User: The target is ribosome maturation factor RimP from Spirochaetota.

Target sequence: MTESQELYNDIAGLLEEKGLKLVDLSLNRNQGAIQQVRMVVYRAEGTGIDECAKAHRLMQPRLEMLLGDDDFQLEVSSPGLDRVIHSGREYAIFVGRGVRLSLKDETVVCGRIVSATLDNVVLSTEGAECSIPLDLVRKGKLDYSQEGR

Starting minibinder sequence: SEEQEEENIAFMFKEFREADKKGEAAYYHKDPKTGIVKILKKEQAPEYNYVIMLFRDGDTYIVISRRRR

Co-folded model of the target and the binder:
Amino acid sequence: MTESQELYNDIAGLLEEKGLKLVDLSLNRNQGAIQQVRMVVYRAEGTGIDECAKAHRLMQPRLEMLLGDDDFQLEVSSPGLDRVIHSGREYAIFVGRGVRLSLKDETVVCGRIVSATLDNVVLSTEGAECSIPLDLVRKGKLDYSQEGR
Amino acid sequence: SEEQEEENIAFMFKEFREADKKGEAAYYHKDPKTGIVKILKKEQAPEYNYVIMLFRDGDTYIVISRRRR
């Protein structure tokens, strides 16, 4: 397991204990030193400034310990309402949310995420389910308009 | 103390809500030794070596801290 995977797992685990999902973690380096840590956090009941600040407070001292330094920028944000979804892991985090999928054949499929694996997503719209291999997806975005269906 | 930290956090959120109504960020300094949080005006932020900023960018909420030696 690489250092980045270990860091992701540590952070994700701590956040899960507080009811928060780690959607994305990125590290930027300058001259070998990490200068910036960015996290996107999510809670199905709502992710506002309170949730972002809670994650930030929780993670600042942990990151200082893990990185051995306190001279870095820490950014914690919520996902946007129209976030581009990057992986099967993210689809699984966003179960219950509406999405719009643009497929490689230019077909558009919309619905609410029912389930996801690394390779597949199941959507529903008006009670019908559609199983879509992620290999067929060109671009997926969160789409709040699909959550009334 | 945990009670003081919770009061600081509640105070910070109240201040953020007011700034957000104006489309502005809220700025804070946190004393690393005591944990005491001080509200900053935007123009004061460059004077401090540890600043926390709360803001909204469209539909995204963001908390950023920076620390410099």
């Amino acid at each position: 397991m690489t250092e980045s995977q270990e860091l992701y797992n540590d952070i994700a685990g701590l956040l899960e204990e507080k009811g928060l999902k780690l959607v994305d973690l990125s590290l930027n380096r300058n001259q070998g030193a990490i200068q910036q840590v960015r996290m996107v956090v999510y809670r199905a009941e709502g992710t506002g400034i309170d949730e972002c600040a809670k994650a930030h407070r929780l993670m600042q001292p942990r990151l200082e310990m893990l990185l051995g330094d306190d001279d870095f920028q820490l950014e914690v944000s919520s996902p946007g309402l129209d976030r581009v979804i990057h992986s099967g892991r993210e689809y699984a985090i966003f179960v219950g949310r509406g999405v719009r999928l643009s497929l490689k054949d230019e077909t558009v499929v919309c619905g609410r995420i029912v389930s996801a694996t690394l390779d597949n997503v199941v959507l529903s719209t008006e009670g019908a389910e559609c199983s879509i291999p992620l290999d067929l997806v060109r671009k997926g975005k969160l789409d709040y308009s699909q959550e009334g269906r | 103390s945990e009670e003081q930290e919770e009061e600081n956090i509640a105070f910070m959120f109240k201040e953020f809500r007011e700034a957000d109504k104006k489309g502005e960020a809220a700025y804070y300094h946190k004393d690393p030794k005591t944990g005491i949080v001080k509200i900053l005006k935007k123009e004061q932020a460059p004077e401090y070596n540890y600043v926390i900023m709360l803001f909204r960018d469209g539909d995204t909420y963001i908390v950023i801290s920076r620390r410099r030696r």

Model: Every structure and effect on binding here is computed, not measured.

User: For the first step, describe the change in predicted affinity from the binder edit Val63→Leu.

Model: Predicted affinity holds about steady, so the starting design remains the reference. On the binder's fourth strand, Val63 touches target Ile49, Cys52, Ala53 and His56 and pairs its backbone with Val76. Leucine keeps all but Ile49. Elsewhere, binder Ile9 replaces Phe13 against target Ala53, binder Ser65 settles against target His56, and binder Arg17 loses its salt bridge to target Asp50. These shifts may roughly cancel.

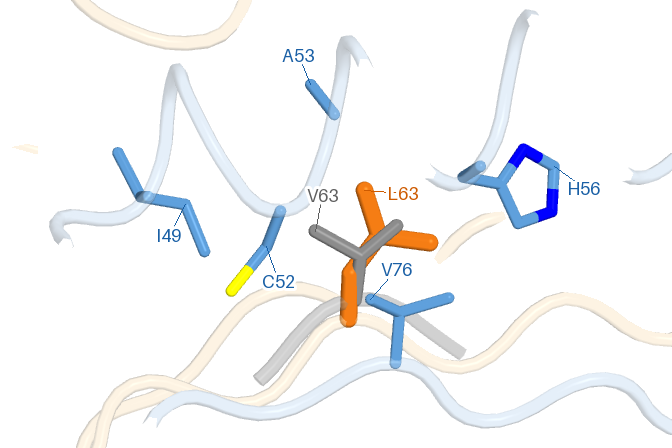
Val63→Leu beside target Ile49, Cys52, Ala53, His56 and Val76, with the old side chain gray, the new one orange and target residues blue. Only one of the repeated predictions is pictured each time, with dashes for its possible hydrogen bonds; the description keeps to bonds found in a majority of the models.

User: Relative to the reference, would Asp59→Asn + Arg66→Met be expected to raise or lower binding?

Model: Lower it, most likely. In a binder loop, Asp59 touches target Gly80 and Leu81 and hydrogen-bonds to the Leu81 backbone. Asparagine removes a negative charge near target Asp82 but retains only the Leu81 packing. On the fourth strand, methionine rests against target Gln73, which arginine only grazes, while binder Arg67 loses its salt bridge to target Asp70. The lost polar bonds may explain the drop, and either edit could be responsible.

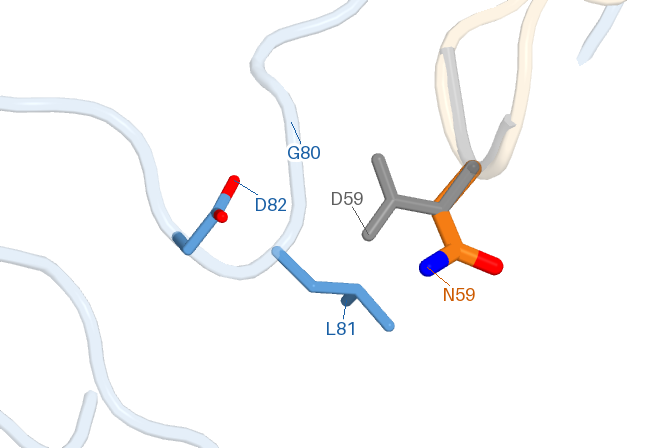
Asp59→Asn with target Gly80, Leu81 and Asp82.

User: Arg66→Lys: keep or toss, binding-wise?

Model: Toss; predicted binding worsens sharply, and the binder cannot be placed reliably on the target. Lysine preserves the positive charge, and Arg66 only brushes target Gln73, so the contacts do not explain so large a loss.

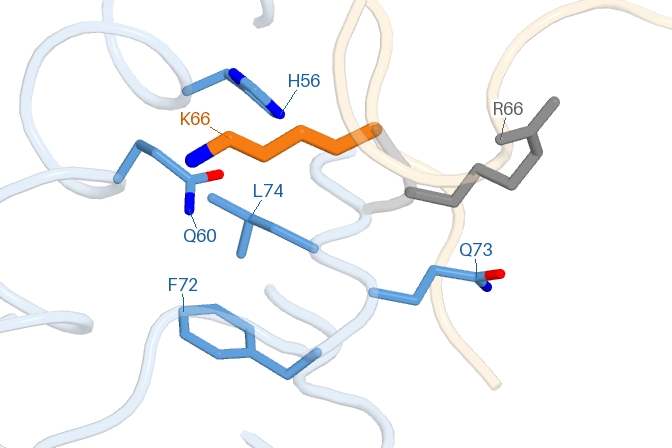
Arg66→Lys overlaid on the reference pose, near target Phe72, Gln73 and Leu74.

User: What happens to predicted affinity with Val63→Ile?

Model: It stays about level, and the reference keeps valine. Isoleucine trades packing on target Ile49 for Val76 and preserves the position's other contacts, while binder Arg17 loses its bridge to target Asp50. A slightly larger aliphatic side chain seems to fit without adding anything.

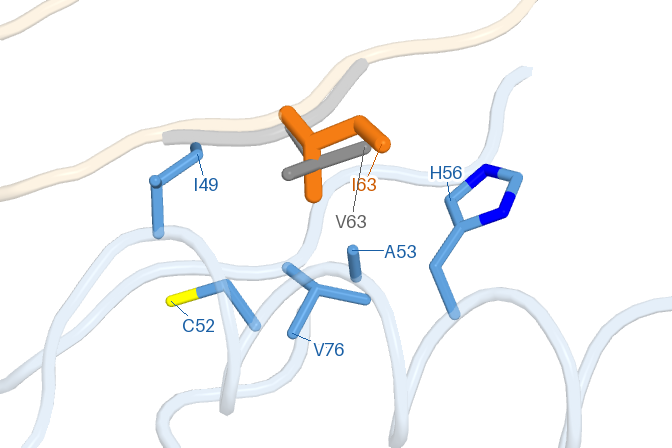
Val63→Ile among target Ile49, Cys52, Ala53, His56 and Val76.

User: Would Phe13→Val + Pro32→Gly be expected to raise or lower binding?

Model: Lower it greatly, by the prediction. Phe13, on the binder's first helix, lies against target Ile49, Asp50 and Ala53, whereas binder Pro32 sits in a loop with no consistent target contact. The variant has no dependable binding geometry. Valine offers less packing surface and glycine could loosen the loop, but this step cannot separate those effects.

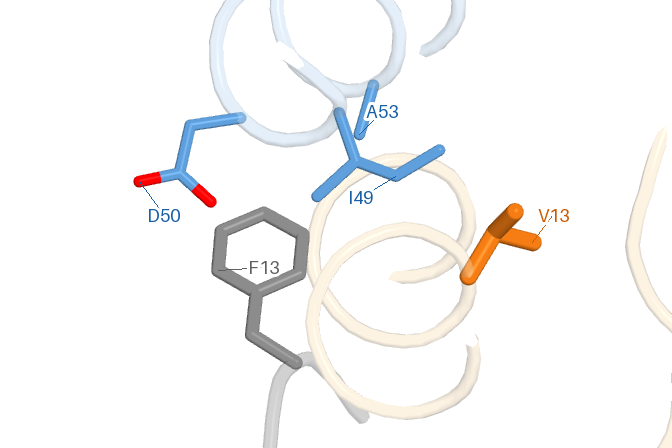
Phe13→Val overlaid on the reference pose, with target Ile49, Asp50 and Ala53.

User: Tyr61→Val: keep or toss?

Model: Toss; modelled binding is far weaker. Tyr61, on the fourth strand, covers target Gly48 and Ile49. Valine keeps Ile49 and the backbone hydrogen bonds to target Ser78 but no longer reaches Gly48. The binder's helix also suffers, as its Phe13 leaves target Asp50 and Ala53 and its Arg17 loses the Asp50 bridge. The broad aromatic ring may help seat both strand and helix.

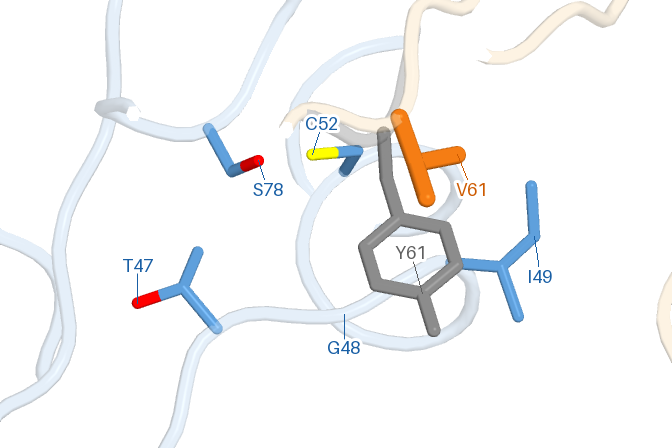
Tyr61→Val with target Gly48, Ile49 and Ser78.

User: Describe the change in predicted affinity from Glu5→Lys + Asp59→Met.

Model: Predicted affinity falls steeply, and no trustworthy complex emerges. Glu5, on the first helix, forms a salt bridge with target Arg57, which lysine would be expected to repel. In the loop, methionine cannot reproduce aspartate's hydrogen bond to the target's Leu81 backbone. Either edit could contribute.

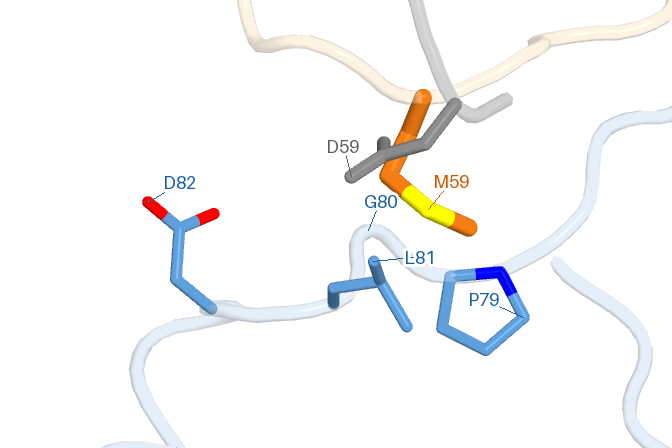
Asp59→Met near target Pro79, Gly80, Leu81 and Asp82.

User: Against the reference, should Ile62→Leu raise or lower binding?

Model: It is expected to lower it a great deal. Ile62, on the fourth strand, leans on target Glu75, and with leucine the binder's placement becomes uncertain. Isoleucine's branching next to the backbone favors strands, which may matter here, though the contacts alone do not show why.

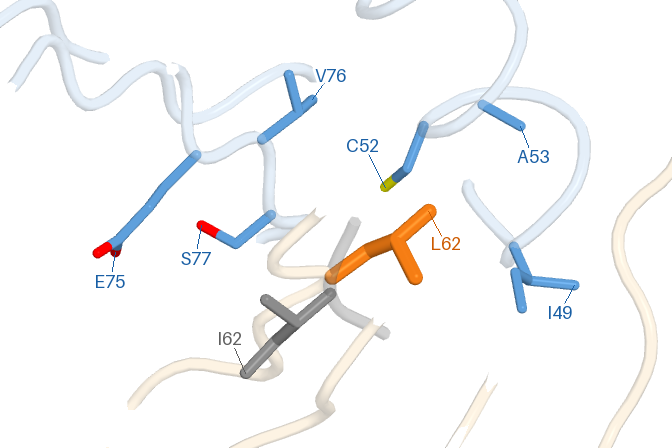
Ile62→Leu with target Glu75, Val76 and Ser77.

User: Thr60→Leu + Ile64→Lys: keep or toss?

Model: Toss; computed binding is much worse. Both sit on the fourth strand, where Thr60 skims target Ser77 through Gly80 and Ile64 rests on target Gln73 and Glu75. One edit removes a hydroxyl, the other adds a charge, and both give up a strand-favoring branched residue. With no reliable structure of the complex, the cause stays open.

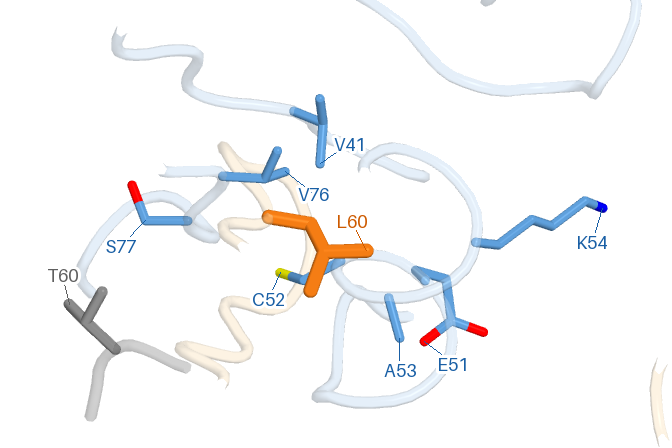
Thr60→Leu overlaid on the reference pose, with target residues including Val76 and Ser77.

User: How does predicted affinity respond to Tyr61→Val + Val63→Arg?

Model: It drops heavily, leaving no credible bound arrangement. The pair removes the ring over target Gly48 and Ile49 and puts a long, charged side chain where valine meets target Ile49, Cys52 and Ala53. That largely nonpolar patch seems ill suited to arginine, but Tyr61→Val is already very costly alone, so arginine's share is unknown.

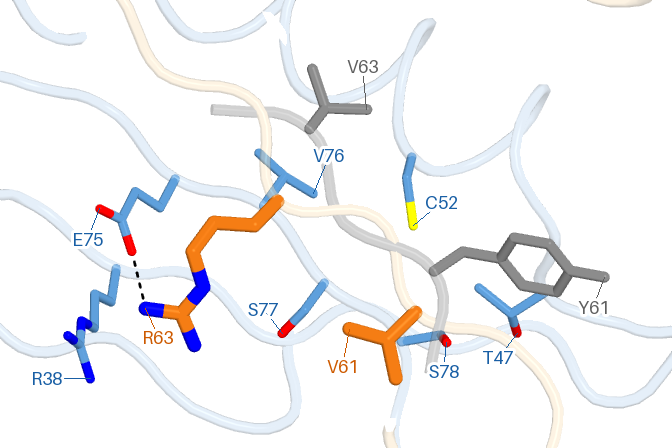
Tyr61→Val + Val63→Arg with target Thr47, Cys52, Val76 and Ser78.

User: Would Val63→Phe be expected to raise or lower binding?

Model: Lower it, most likely, and by a wide margin. The prediction finds no convincing placement for this variant. Since leucine and isoleucine are tolerated, a rigid ring is probably too bulky for the space beside target Cys52, Ala53 and His56, and may disrupt the backbone pairing with target Val76.

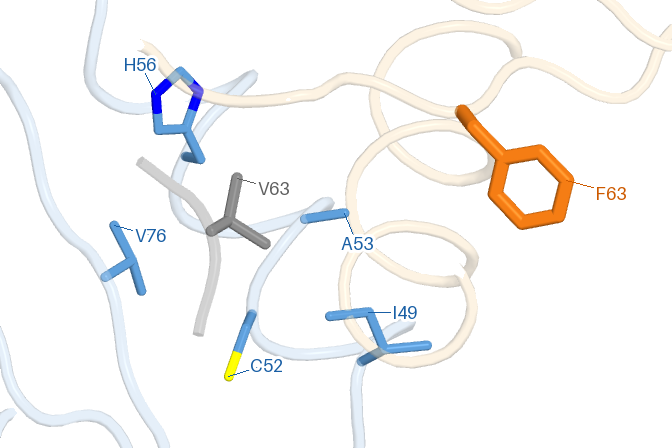
Val63→Phe overlaid on the reference pose, among target Ile49, Cys52, Ala53, His56 and Val76.

User: Ile64→Arg: keep or toss, binding-wise?

Model: Keep; predicted binding improves, and this becomes the reference. Arginine preserves isoleucine's packing against target Gln73 and Glu75 and adds a salt bridge to Glu75. Its long stem apparently does the old job while its charged tip complements the acid on the target's strand. The earlier lysine here comes paired with Thr60→Leu, so whether any positive charge would serve is unresolved.

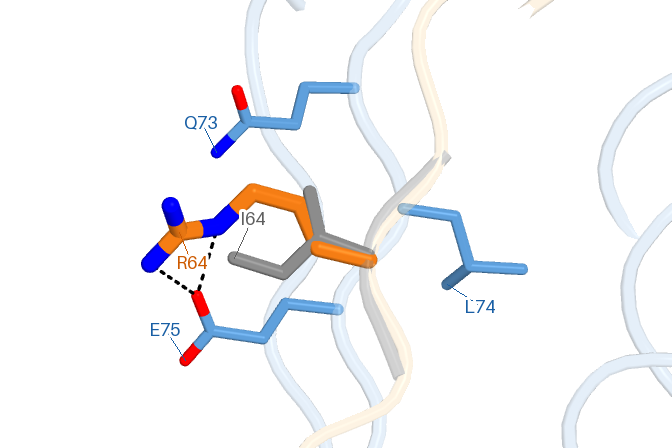
Ile64→Arg with target Gln73, Leu74 and Glu75.

User: Describe the change in predicted affinity from Glu5→Asp.

Model: Predicted affinity is essentially unchanged, so the edit is not carried forward from this step. In the current reference, Glu5 touches target Arg57 without a salt bridge. The shorter aspartate keeps the contact and forms the bridge, to no clear benefit. Either acid seems to suit this spot.

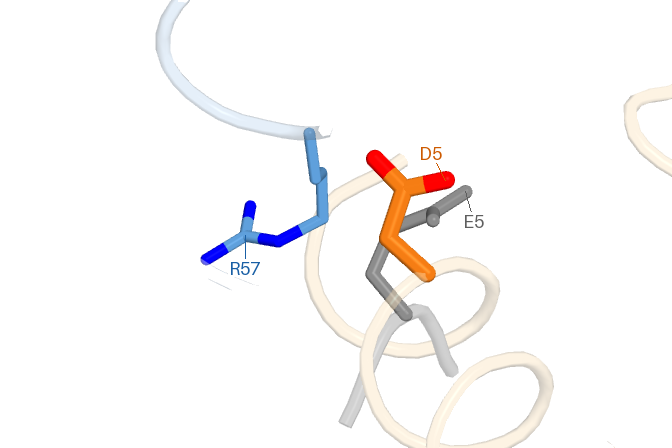
Glu5→Asp beside target Arg57.

User: Relative to the reference, would Tyr50→Lys raise or lower predicted binding?

Model: Lower it, most likely. Tyr50, on the binder's third strand, lightly brushes target His56 and Gln60, while lysine makes no lasting contact. Binder Glu5 regains its bridge to target Arg57, yet that does not compensate. The contacts explain little, and the ring may instead support the binder's own fold.

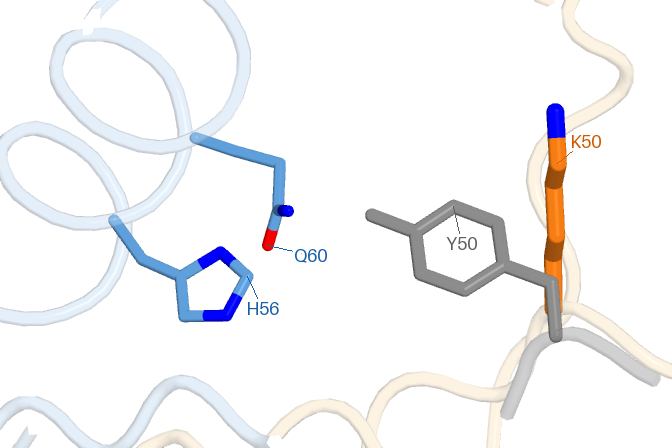
Tyr50→Lys near target His56 and Gln60.

User: Tyr28→Phe: keep or toss?

Model: Keep; modelled binding improves, and Phe28 joins Arg64 in the reference. Neither ring makes steady contact with the target from this position on the first strand, so the interface offers no explanation. Removing the hydroxyl might improve packing within the binder.

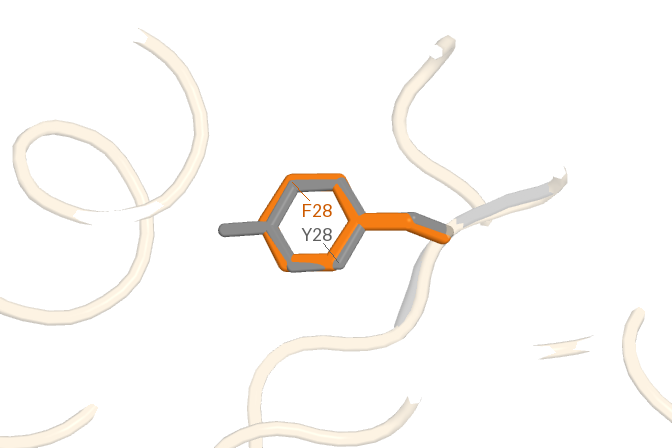
Tyr28→Phe, with no target residue close enough to draw.

User: What does Ile9→Arg do to predicted affinity?

Model: It barely moves, and the reference keeps isoleucine. From the first helix, both side chains touch target Ala53 and Lys54. Arginine adds a salt bridge to target Asp50 but also brings its positive charge near Lys54, so attraction and repulsion plausibly offset each other.

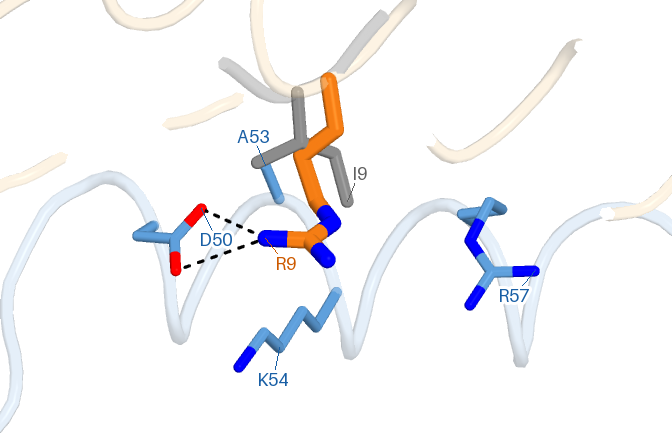
Ile9→Arg with target Asp50, Ala53, Lys54 and Arg57.

User: Would Tyr50→Leu + Asp59→Trp be expected to raise or lower binding?

Model: Lower it severely, according to the prediction, which cannot settle how the binder docks. Leucine removes the third-strand ring near target His56 and Gln60, and tryptophan puts great bulk where a small acid touches target Leu81. Other replacements at these positions also appear in poorer variants, but neither edit is isolated here.

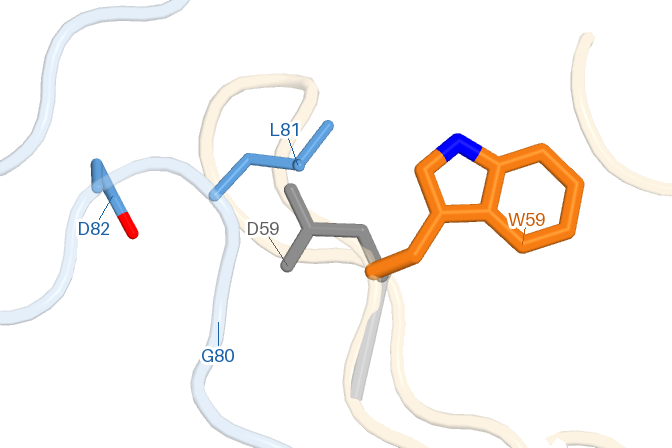
Asp59→Trp beside target Gly80, Leu81 and Asp82.

User: Glu5→Asp + Phe13→Val: keep or toss?

Model: Keep; computed binding improves, and both helix edits enter the reference. Aspartate retains glutamate's packing and salt bridge with target Arg57, and valine touches target Ile49 and Asp50 just as phenylalanine does. Binder Arg17 regains its bridge to target Asp50, although binder Lys30 now lies near the like-charged target Arg57. Smaller side chains may let the helix sit better.

Glu5→Asp alone is neutral on an earlier reference, which hints at a role for valine without proving it. Likewise, the poor showing of Phe13→Val + Pro32→Gly could reflect the glycine or the different background.

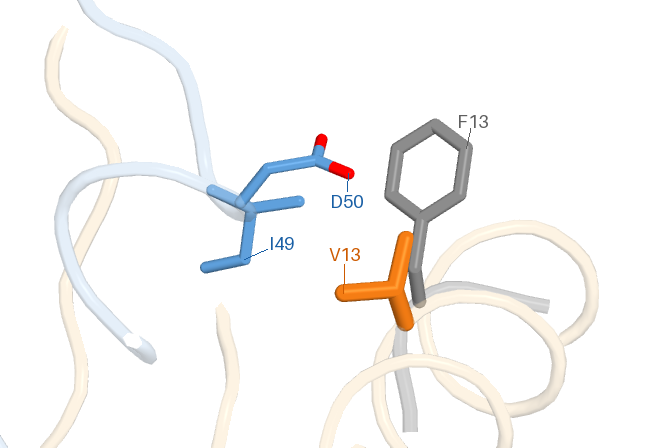
Phe13→Val with target Ile49 and Asp50.

User: Describe the change in predicted affinity from Thr60→Arg.

Model: Predicted affinity holds roughly steady, so threonine stays. Where threonine only skims the target, arginine hydrogen-bonds to its Ser77 and rests on its Gly80, and binder Ile62 gains contact with Ser77 too. The cost of ordering a long, flexible side chain may absorb those gains.

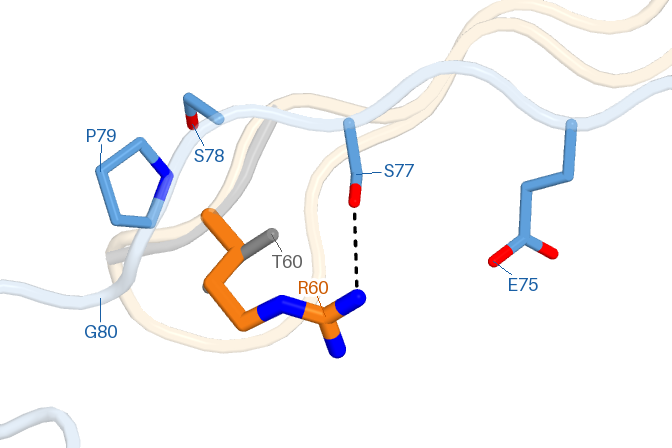
Thr60→Arg with target Ser77, Ser78, Pro79 and Gly80.

User: Which design comes out best overall?

Model: The one carrying Glu5→Asp + Phe13→Val + Tyr28→Phe + Ile64→Arg. It is predicted to bind far better than the start, with a confidently modelled interface.

Final sequence: SEEQDEENIAFMVKEFREADKKGEAAYFHKDPKTGIVKILKKEQAPEYNYVIMLFRDGDTYIVRSRRRR

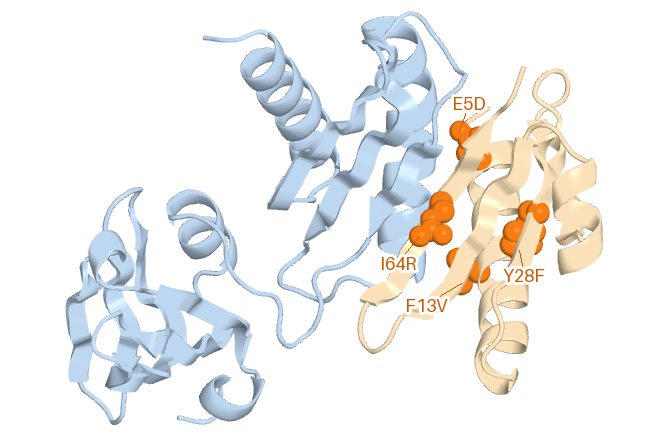
The whole final complex, with the target pale blue, the binder pale orange and side chains that differ from the start as orange spheres.

User: What does this target want from a binder?

Model: The predictions favor a binder strand whose Tyr61, Val63 and Ser65 pair backbones with target Ser78, Val76 and Leu74. Along it, they prefer tyrosine's ring at 61 over target Gly48 and Ile49, isoleucine at 62, a modest aliphatic residue at 63, and arginine at 64 facing target Glu75. Binder Ser65 also hydrogen-bonds to target His56 and Gln60, and binder Arg67 bridges to target Glu64 and Asp70, though no step varies either.

On the binder's helix, they favor an acid at 5 for target Arg57 and nonpolar packing at 13, where valine does well alongside Asp5. Binder Phe16 and Leu54 help enclose target Ile49, while binder Arg17 meets target Asp50. Away from the interface, phenylalanine is preferred at binder position 28.

The predictions argue against valine at binder position 61, leucine at 62, phenylalanine at 63 and lysine at 50 or 66. Paired edits also suggest caution about replacing binder Asp59 or Pro32, or reversing the charge at 5. Extra contacts do not always raise predicted affinity, and a residue that hardly meets the target is not necessarily free to change.